# Shaping a minibinder for a bacterial plasmid stabilization protein

The target, a bacterial plasmid stabilization protein or one domain of it: MVQLIFDPEALLEIREAVAFYEQSKPGLGKSFLTVIEKASLEISQHPLFWRQIKGKFRRYLILGFPYGIIYAVEKNTVYIAAIMHLKRKPGYWIARARNR

The starting 79-residue minibinder: MSEAEKLKILKKRTLKAAEPVMEVYDYYIIKYHKLKAKLGPDHPKTKAAFKKAKAVLKILKVFLKVEDIIEELIKEAEQ

The predicted pose of the binder on its target:
């Protein structure tokens, strides 16, 4: 399993989404978190599989929630740059990976 | 060409073959979320899009398993 590193802003996006879904329905926030955890594990197992969308960035679209996981791969590290709601404009996360 | 090099080419071609399947998956996922927002989760069109996205995801899972097998063969060839 390669190393998973989450950008601090990606962690904040997860926290915000979990709170939003939990407020909508008890347990839905935990379901969102579980889906993100499973998707992140699958990405770490197959880092080059999902579609390359811009430069080094790749996108994994979540089945049950309107979010994509934006990530980049460097040797043995998967860098999770964003947990992006599909209505947001792509590309806001590019600066997050610049220091990588 | 070494055994490992042949297997790496196989891996590359397998990933390329998965690209159109990923495009169809992305299409149905985006369609599902648009329909869910417009018509709700219980509408037949919404359910149909989700069912198709889920079915295409099963195909992608097969590609992931194939990648696992090829990667194991590469690791063995490089020992």
């Amino acid at each position: 399993m390669v190393q998973l590193i989450f950008d601090p802003e990606a962690l904040l996006e997860i926290r915000e989404a979990v709170a939003f879904y939990e407020q909508s329905k008890p347990g839905l926030g935990k379901s969102f978190l579980t889906v993100i955890e499973k998707a992140s594990l699958e990405i770490s197992q197959h880092p080059l599989f999902w579609r390359q969308i811009k430069g080094k960035f790749r996108r994994y679209l979540i089945l049950g929630f309107p979010y994509g996981i934006i990530y980049a791969v460097e040797k043995n590290t998967v860098y999770i740059a964003a947990i992006m709601h599909l209505k947001r404009k792509p590309g806001y996360w590019i600066a997050r990976a610049r220091n990588r | 060409m070494s055994e490992a090099e042949k297997l790496k080419i196989l891996k590359k071609r397998t990933l390329k073959a998965a690209e159109p399947v990923m495009e169809v998956y992305d299409y149905y996922i985006i369609k599902y979320h648009k329909l869910k927002a417009k018509l709700g989760p219980d509408h037949p069109k919404t359910k149909a899009a989700f069912k198709k996205a889920k079915a295409v995801l099963k195909i992608l899972k097969v590609f992931l398993k194939v990648e696992d097998i090829i990667e194991e063969l590469i690791k063995e060839a490089e020992q």

The site is mostly loops and strand. It offers the target's aromatic F49 and W50, charged R51 and R59, and a largely nonpolar stretch from L61 to P66, along with E42 and H46. Two binder helices meet this surface. All structures and binding effects described here come from computer prediction, and none is a laboratory measurement. Every swap is in the binder, and each variant is built on the best design so far and compared with it.

## The arginine pair and the nonpolar patches

Q: Is D26V predicted to leave the binder holding the target better or worse than the starting design?

A: Worse. Binder D26, on helix 1, forms salt bridges with target R51 and R59 and rests against target L61. Valine keeps only the leucine contact, and binder I30 leaves that leucine. Losing the charge pairs probably matters in this setting, even though binder K54 and L57 now reach target L63.

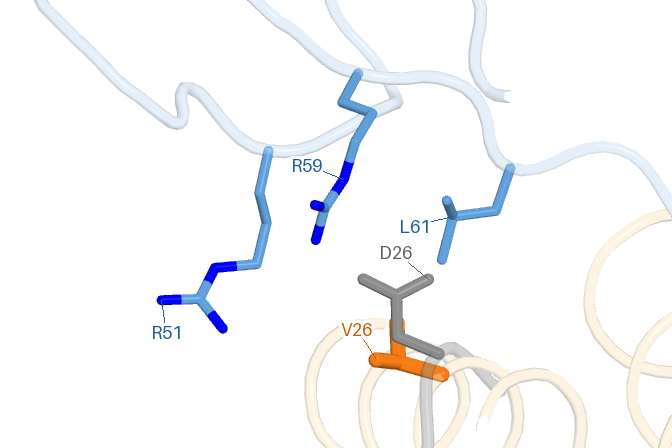
D26V beside target R51, R59 and L61, with the old side chain gray, the new one orange and target residues blue. Each close-up shows one of several predicted models, with close polar atoms joined by dashes; a bond that most other predictions lack is treated as absent in the text.

Q: Is E23W tolerated without loss of predicted affinity?

A: Yes, with affinity about unchanged. Binder E23, on helix 1, only grazes target R51, whereas tryptophan lies against it. Aromatic rings often suit arginine, but this contact brings no evident benefit, and the swap is not kept.

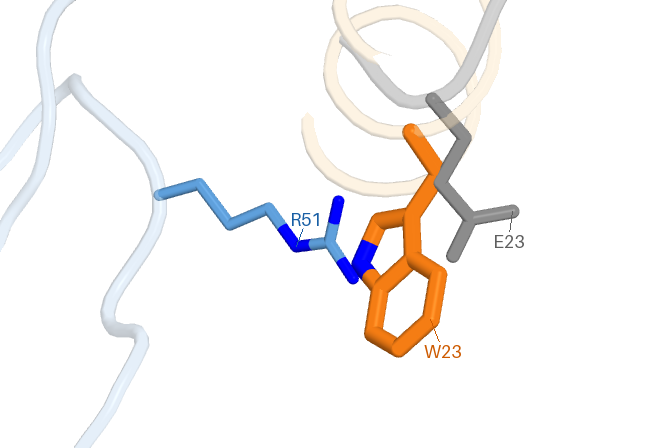
E23W beside target R51.

Q: How is L64G expected to fare against the target?

A: About equally well. Binder L64, on helix 2, touches target E42, H46 and F49. Glycine gives up that packing but makes a backbone hydrogen bond to target H46. New contacts from binder Y25, D26 and H33 may also compensate. Leucine stays.

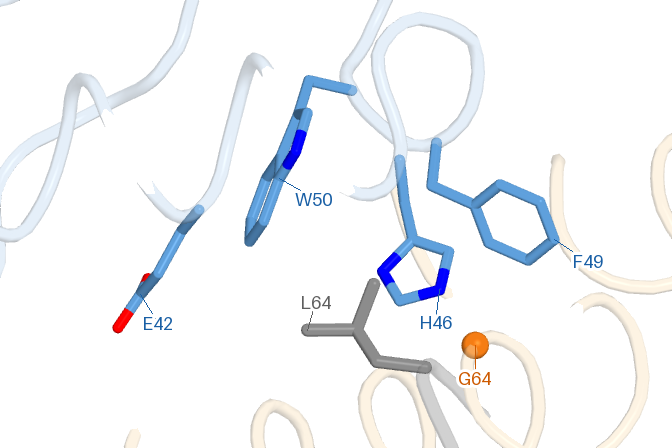
L64G with target E42, H46, F49 and W50.

Q: Quick check on I29T: predicted gain, loss, or wash?

A: Gain. On helix 1, threonine sits against target L61 and L63, as isoleucine does. The difference appears one turn along, where binder H33 adds hydrogen bonds to the backbone of target I62 and L63 and reaches target L86. The smaller side chain may let the helix settle more favorably, although binder L60 parts from target W50. I29T is carried forward.

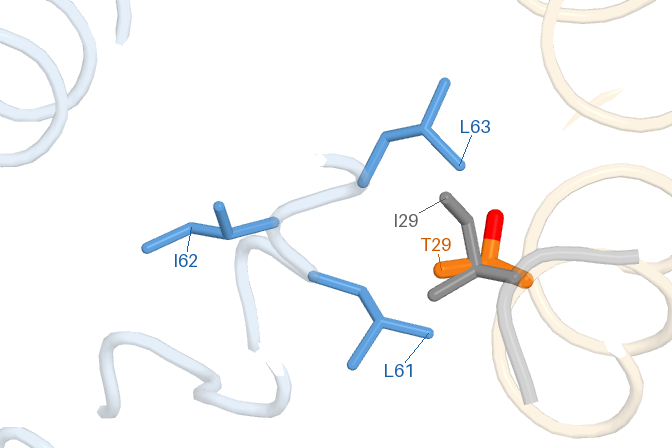
I29T with target L61, I62 and L63.

Q: Does L15I make modelled binding better or worse than in the best design so far?

A: Neither; binding looks about equal. At this helix 1 position, both leucine and isoleucine lean on target F49, which seems indifferent to their branching. Leucine is retained.

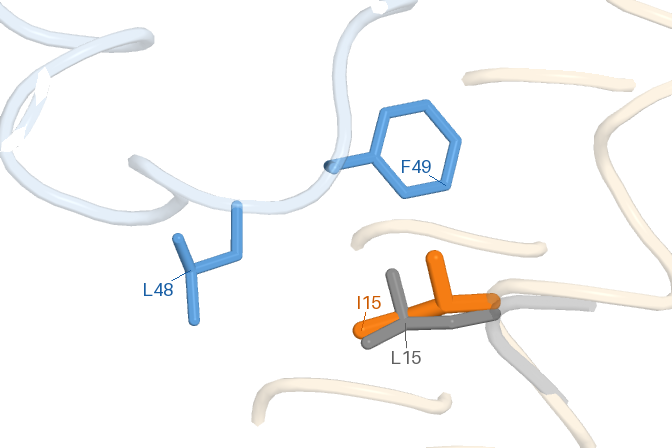
L15I near target L48 and F49.

Q: Can the binder take E23F without losing computed affinity?

A: Yes, it stays about level. Phenylalanine turns glutamate's glancing touch on target R51 into real packing, and binder Y25 and K54 add contacts too. As with tryptophan, more contact brings no advantage, so E23 remains.

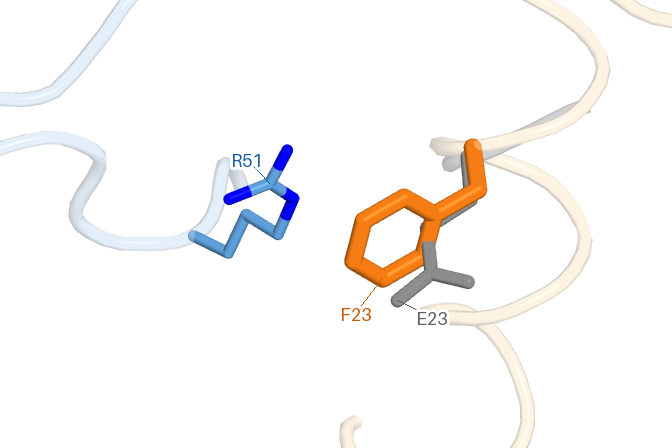
E23F next to target R51.

Q: With T29 now in the binder, how is D26V predicted to fare?

A: About the same as the best design so far. Valine again loses the salt bridges to target R51 and R59 while staying against target L61. Perhaps the extra hydrogen bonds from binder H33 make the charge pairs less necessary, so the cost of a swap depends on its surroundings. D26 stays.

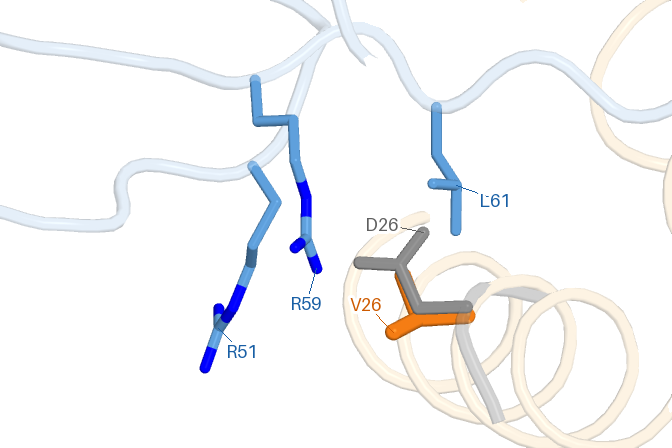
D26V facing target R51, R59 and L61.

## Along the target's L61 to P66 stretch

Q: Y25I together with F63W: predicted gain, loss, or wash?

A: Loss. Binder Y25, on helix 1, lies against target L61 and hydrogen bonds to its backbone, while isoleucine finds no lasting contact. On helix 2, tryptophan preserves binder F63's contact with target F49. The missing tyrosine is a plausible cause, but neither swap is tested alone, and both are dropped.

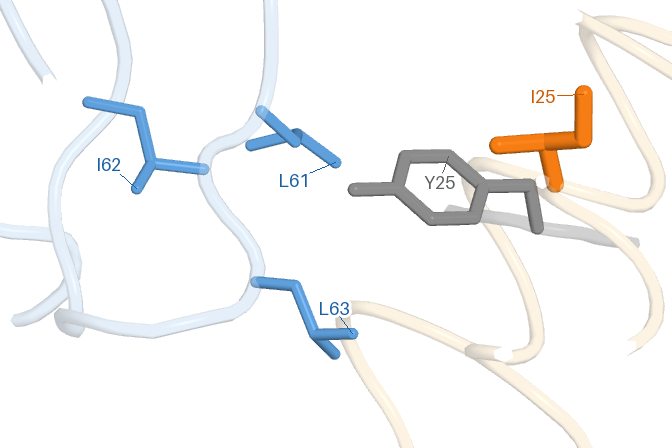
Y25I with target L61, I62 and L63.

Q: Is binding expected to be better or worse with A53D?

A: Worse. Binder A53, on helix 2, just brushes target L63, and aspartate presses against it, placing a charge beside a nonpolar side chain. Binder T29 loses target L63, binder I30 loses target L61, and binder H33 loses its bond to target I62. The larger, charged residue may unsettle helix 1, despite added contacts along helix 2.

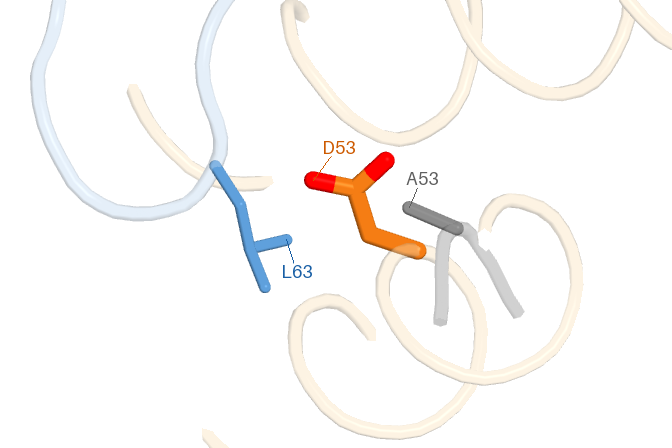
A53D beside target L63.

Q: Are Y25W and A53M tolerated together without loss of predicted affinity?

A: No, and the loss is large. Tryptophan lacks the tyrosine's hydrogen bond and only skims target L61 and L63. Methionine, like alanine, hardly meets target L63. Binder M22, T29 and I30 also shed contacts, suggesting that the added bulk fits poorly, though the blame cannot be divided between the swaps.

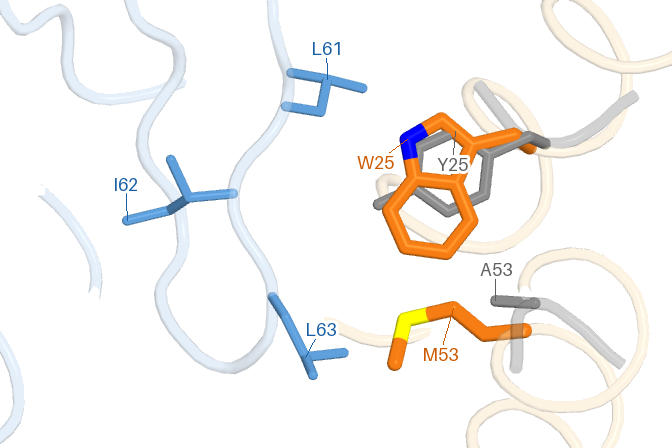
Y25W and A53M with target L61, I62 and L63.

Q: Briefly, how does H33E with E67L fare in the predictions?

A: About equally well. Binder H33 bonds to the backbone of target I62, L63 and F65 and touches target F65, P66 and L86; glutamate keeps only the P66 contact. On helix 2, leucine trades binder E67's hydrogen bond and packing with target H46 for contact with target F49. That nonpolar pairing, or new contacts from binder Y25 and A53 to target L63, may offset the losses. The pair is not adopted.

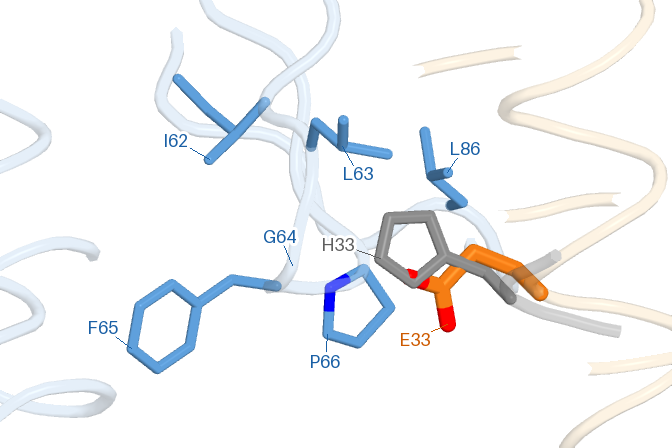
H33E with target I62 through P66 and L86.

## Around target F49 and H46, and across the site

Q: Quick check on L15V plus A53T: computed gain, loss, or wash?

A: Loss. Valine still meets target F49, and threonine remains at the fringe of target L63, so the direct contacts explain little. However, binder T29, I30 and H33 lose the same contacts as with A53D. This hints at crowding at binder position 53 without clearing L15V.

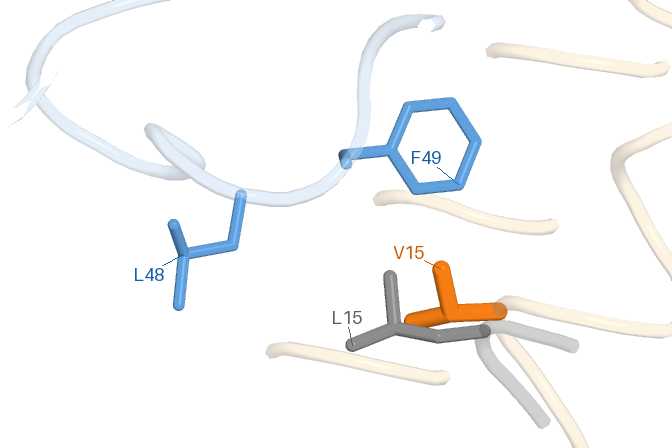
L15V near target L48 and F49.

Q: Do M22G and E67L together leave predicted binding better or worse?

A: Better. Binder M22, on helix 1, spans target F49, W50 and R51, while glycine scarcely reaches R51. Leucine at binder position 67 again exchanges target H46 for F49. Binder E23, Y25 and Y32 gain contacts with target R51, W50 and L63, respectively. Removing methionine may let helix 1 nestle closer while leucine covers the aromatic ring. Neither swap is isolated, and both are carried forward.

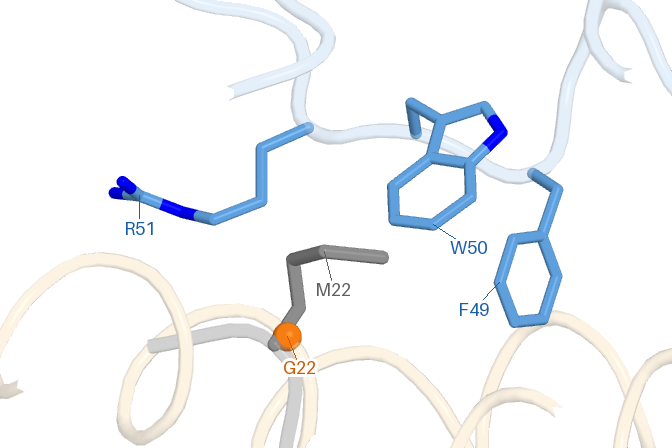
M22G with target F49, W50 and R51.

Q: Is D68Y tolerated without loss of modelled affinity?

A: Yes, with little change. Binder D68, on helix 2, hydrogen bonds to target H46, which tyrosine merely grazes. Binder Y25 also slips off target W50. The hydrogen bond appears dispensable, but with nothing gained, D68 stays.

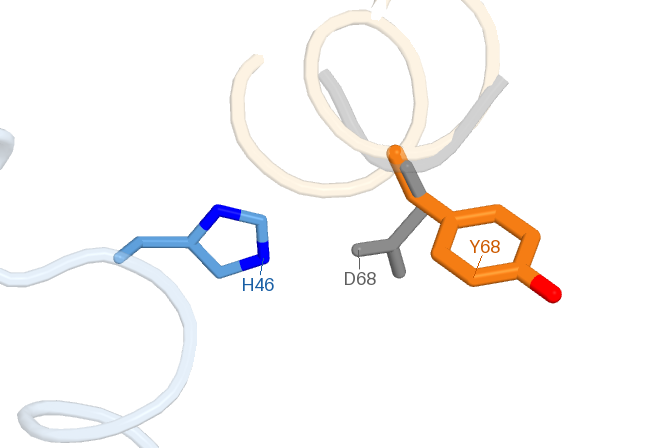
D68Y beside target H46.

Q: How is a variant with D26E and H33V expected to fare?

A: It fares worse. Glutamate preserves the salt bridges to target R51 and R59. Valine keeps only target P66, giving up histidine's backbone bonds and other packing, while binder T29 and Y32 lose target L63. A looser hold on this loop could be responsible, but H33 is replaced without net cost in the H33E and E67L variant, and the longer acid may contribute.

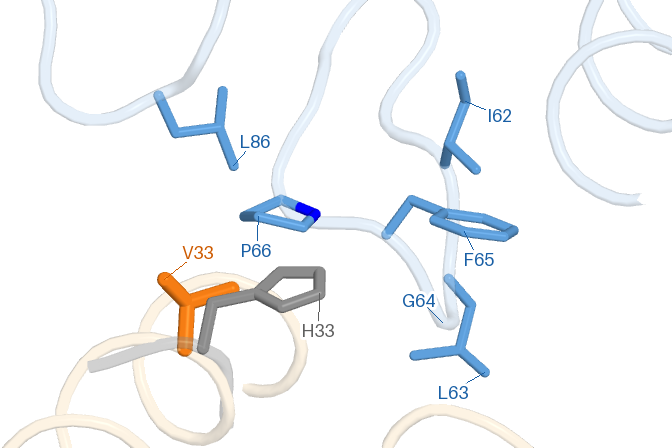
H33V with target I62 through P66 and L86.

Q: F63Y: predicted gain, loss, or wash?

A: Wash. Either ring on helix 2 rests against target F49, and the added hydroxyl finds no evident partner on the target. Binder L64 loses touch with target E42 at no apparent cost. Phenylalanine is retained.

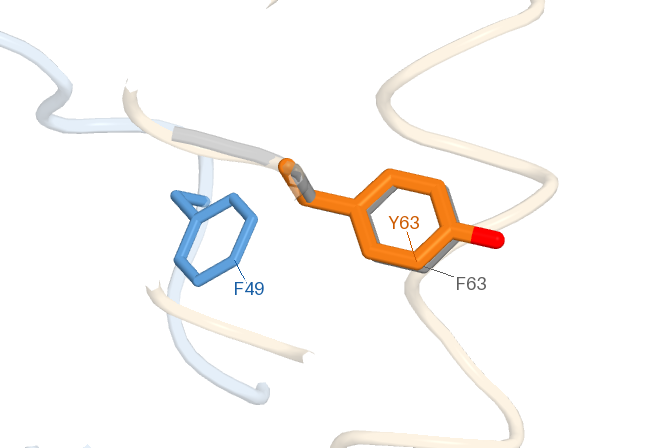
F63Y next to target F49.

Q: Do L64K and D68Y together make computed binding better or worse?

A: Worse. Lysine keeps leucine's contact with target F49, leaves target H46 and forms a salt bridge with target E42, while binder K61 loses its own bridge there. Tyrosine again forfeits the hydrogen bond to target H46. Since D68Y alone is neutral, lysine or the combination is the likely cause. Glycine is tolerated at binder position 64 in the starting design, so a competing charge seems a better explanation than lost packing.

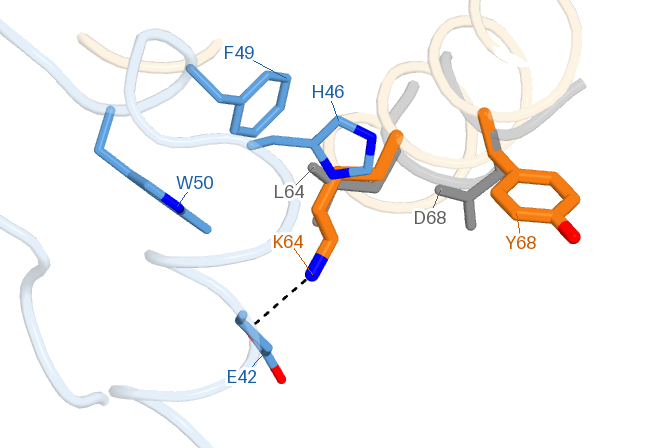
L64K and D68Y with target E42, H46, F49 and W50.

## The whole interface

The best design overall carries M22G, I29T and E67L. It is predicted to bind far better than the start, with a confidently modelled interface.

Its sequence: MSEAEKLKILKKRTLKAAEPVGEVYDYYTIKYHKLKAKLGPDHPKTKAAFKKAKAVLKILKVFLKVLDIIEELIKEAEQ

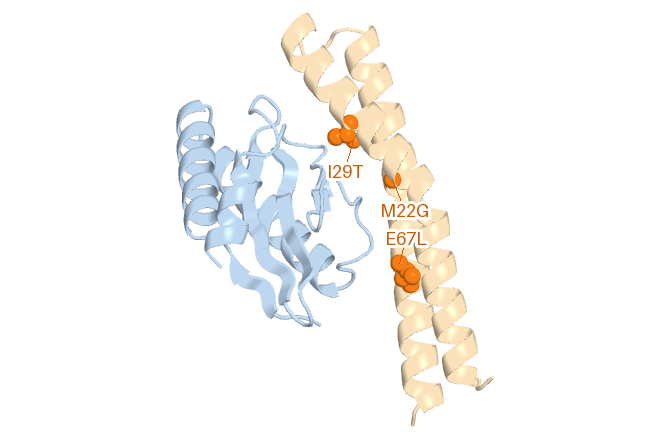
The final complex, with the target pale blue, the binder pale orange and side chains that differ from the start as orange spheres.

The predictions favor nonpolar cover for target F49, supplied by binder L15, A18, L60, F63, L64 and L67. There is some freedom here, as L15I, F63Y and even L64G are tolerated. Glycine at binder position 22 is favored in combination with L67.

Along target L61 to P66, they favor binder Y25 and H33, which combine packing with hydrogen bonds to the target backbone, together with a compact T29 and a small A53. An acid at binder position 26 complements target R51 and R59, though its value depends on the rest of the design. Binder K61 pairs with target E42.

Aromatic residues at binder positions 23 and 68 bring no predicted benefit. The predictions argue against aspartate at binder position 53 and, less certainly because the swaps come in pairs, against other larger residues there, replacing Y25, combining D26E with H33V, or placing lysine at binder position 64.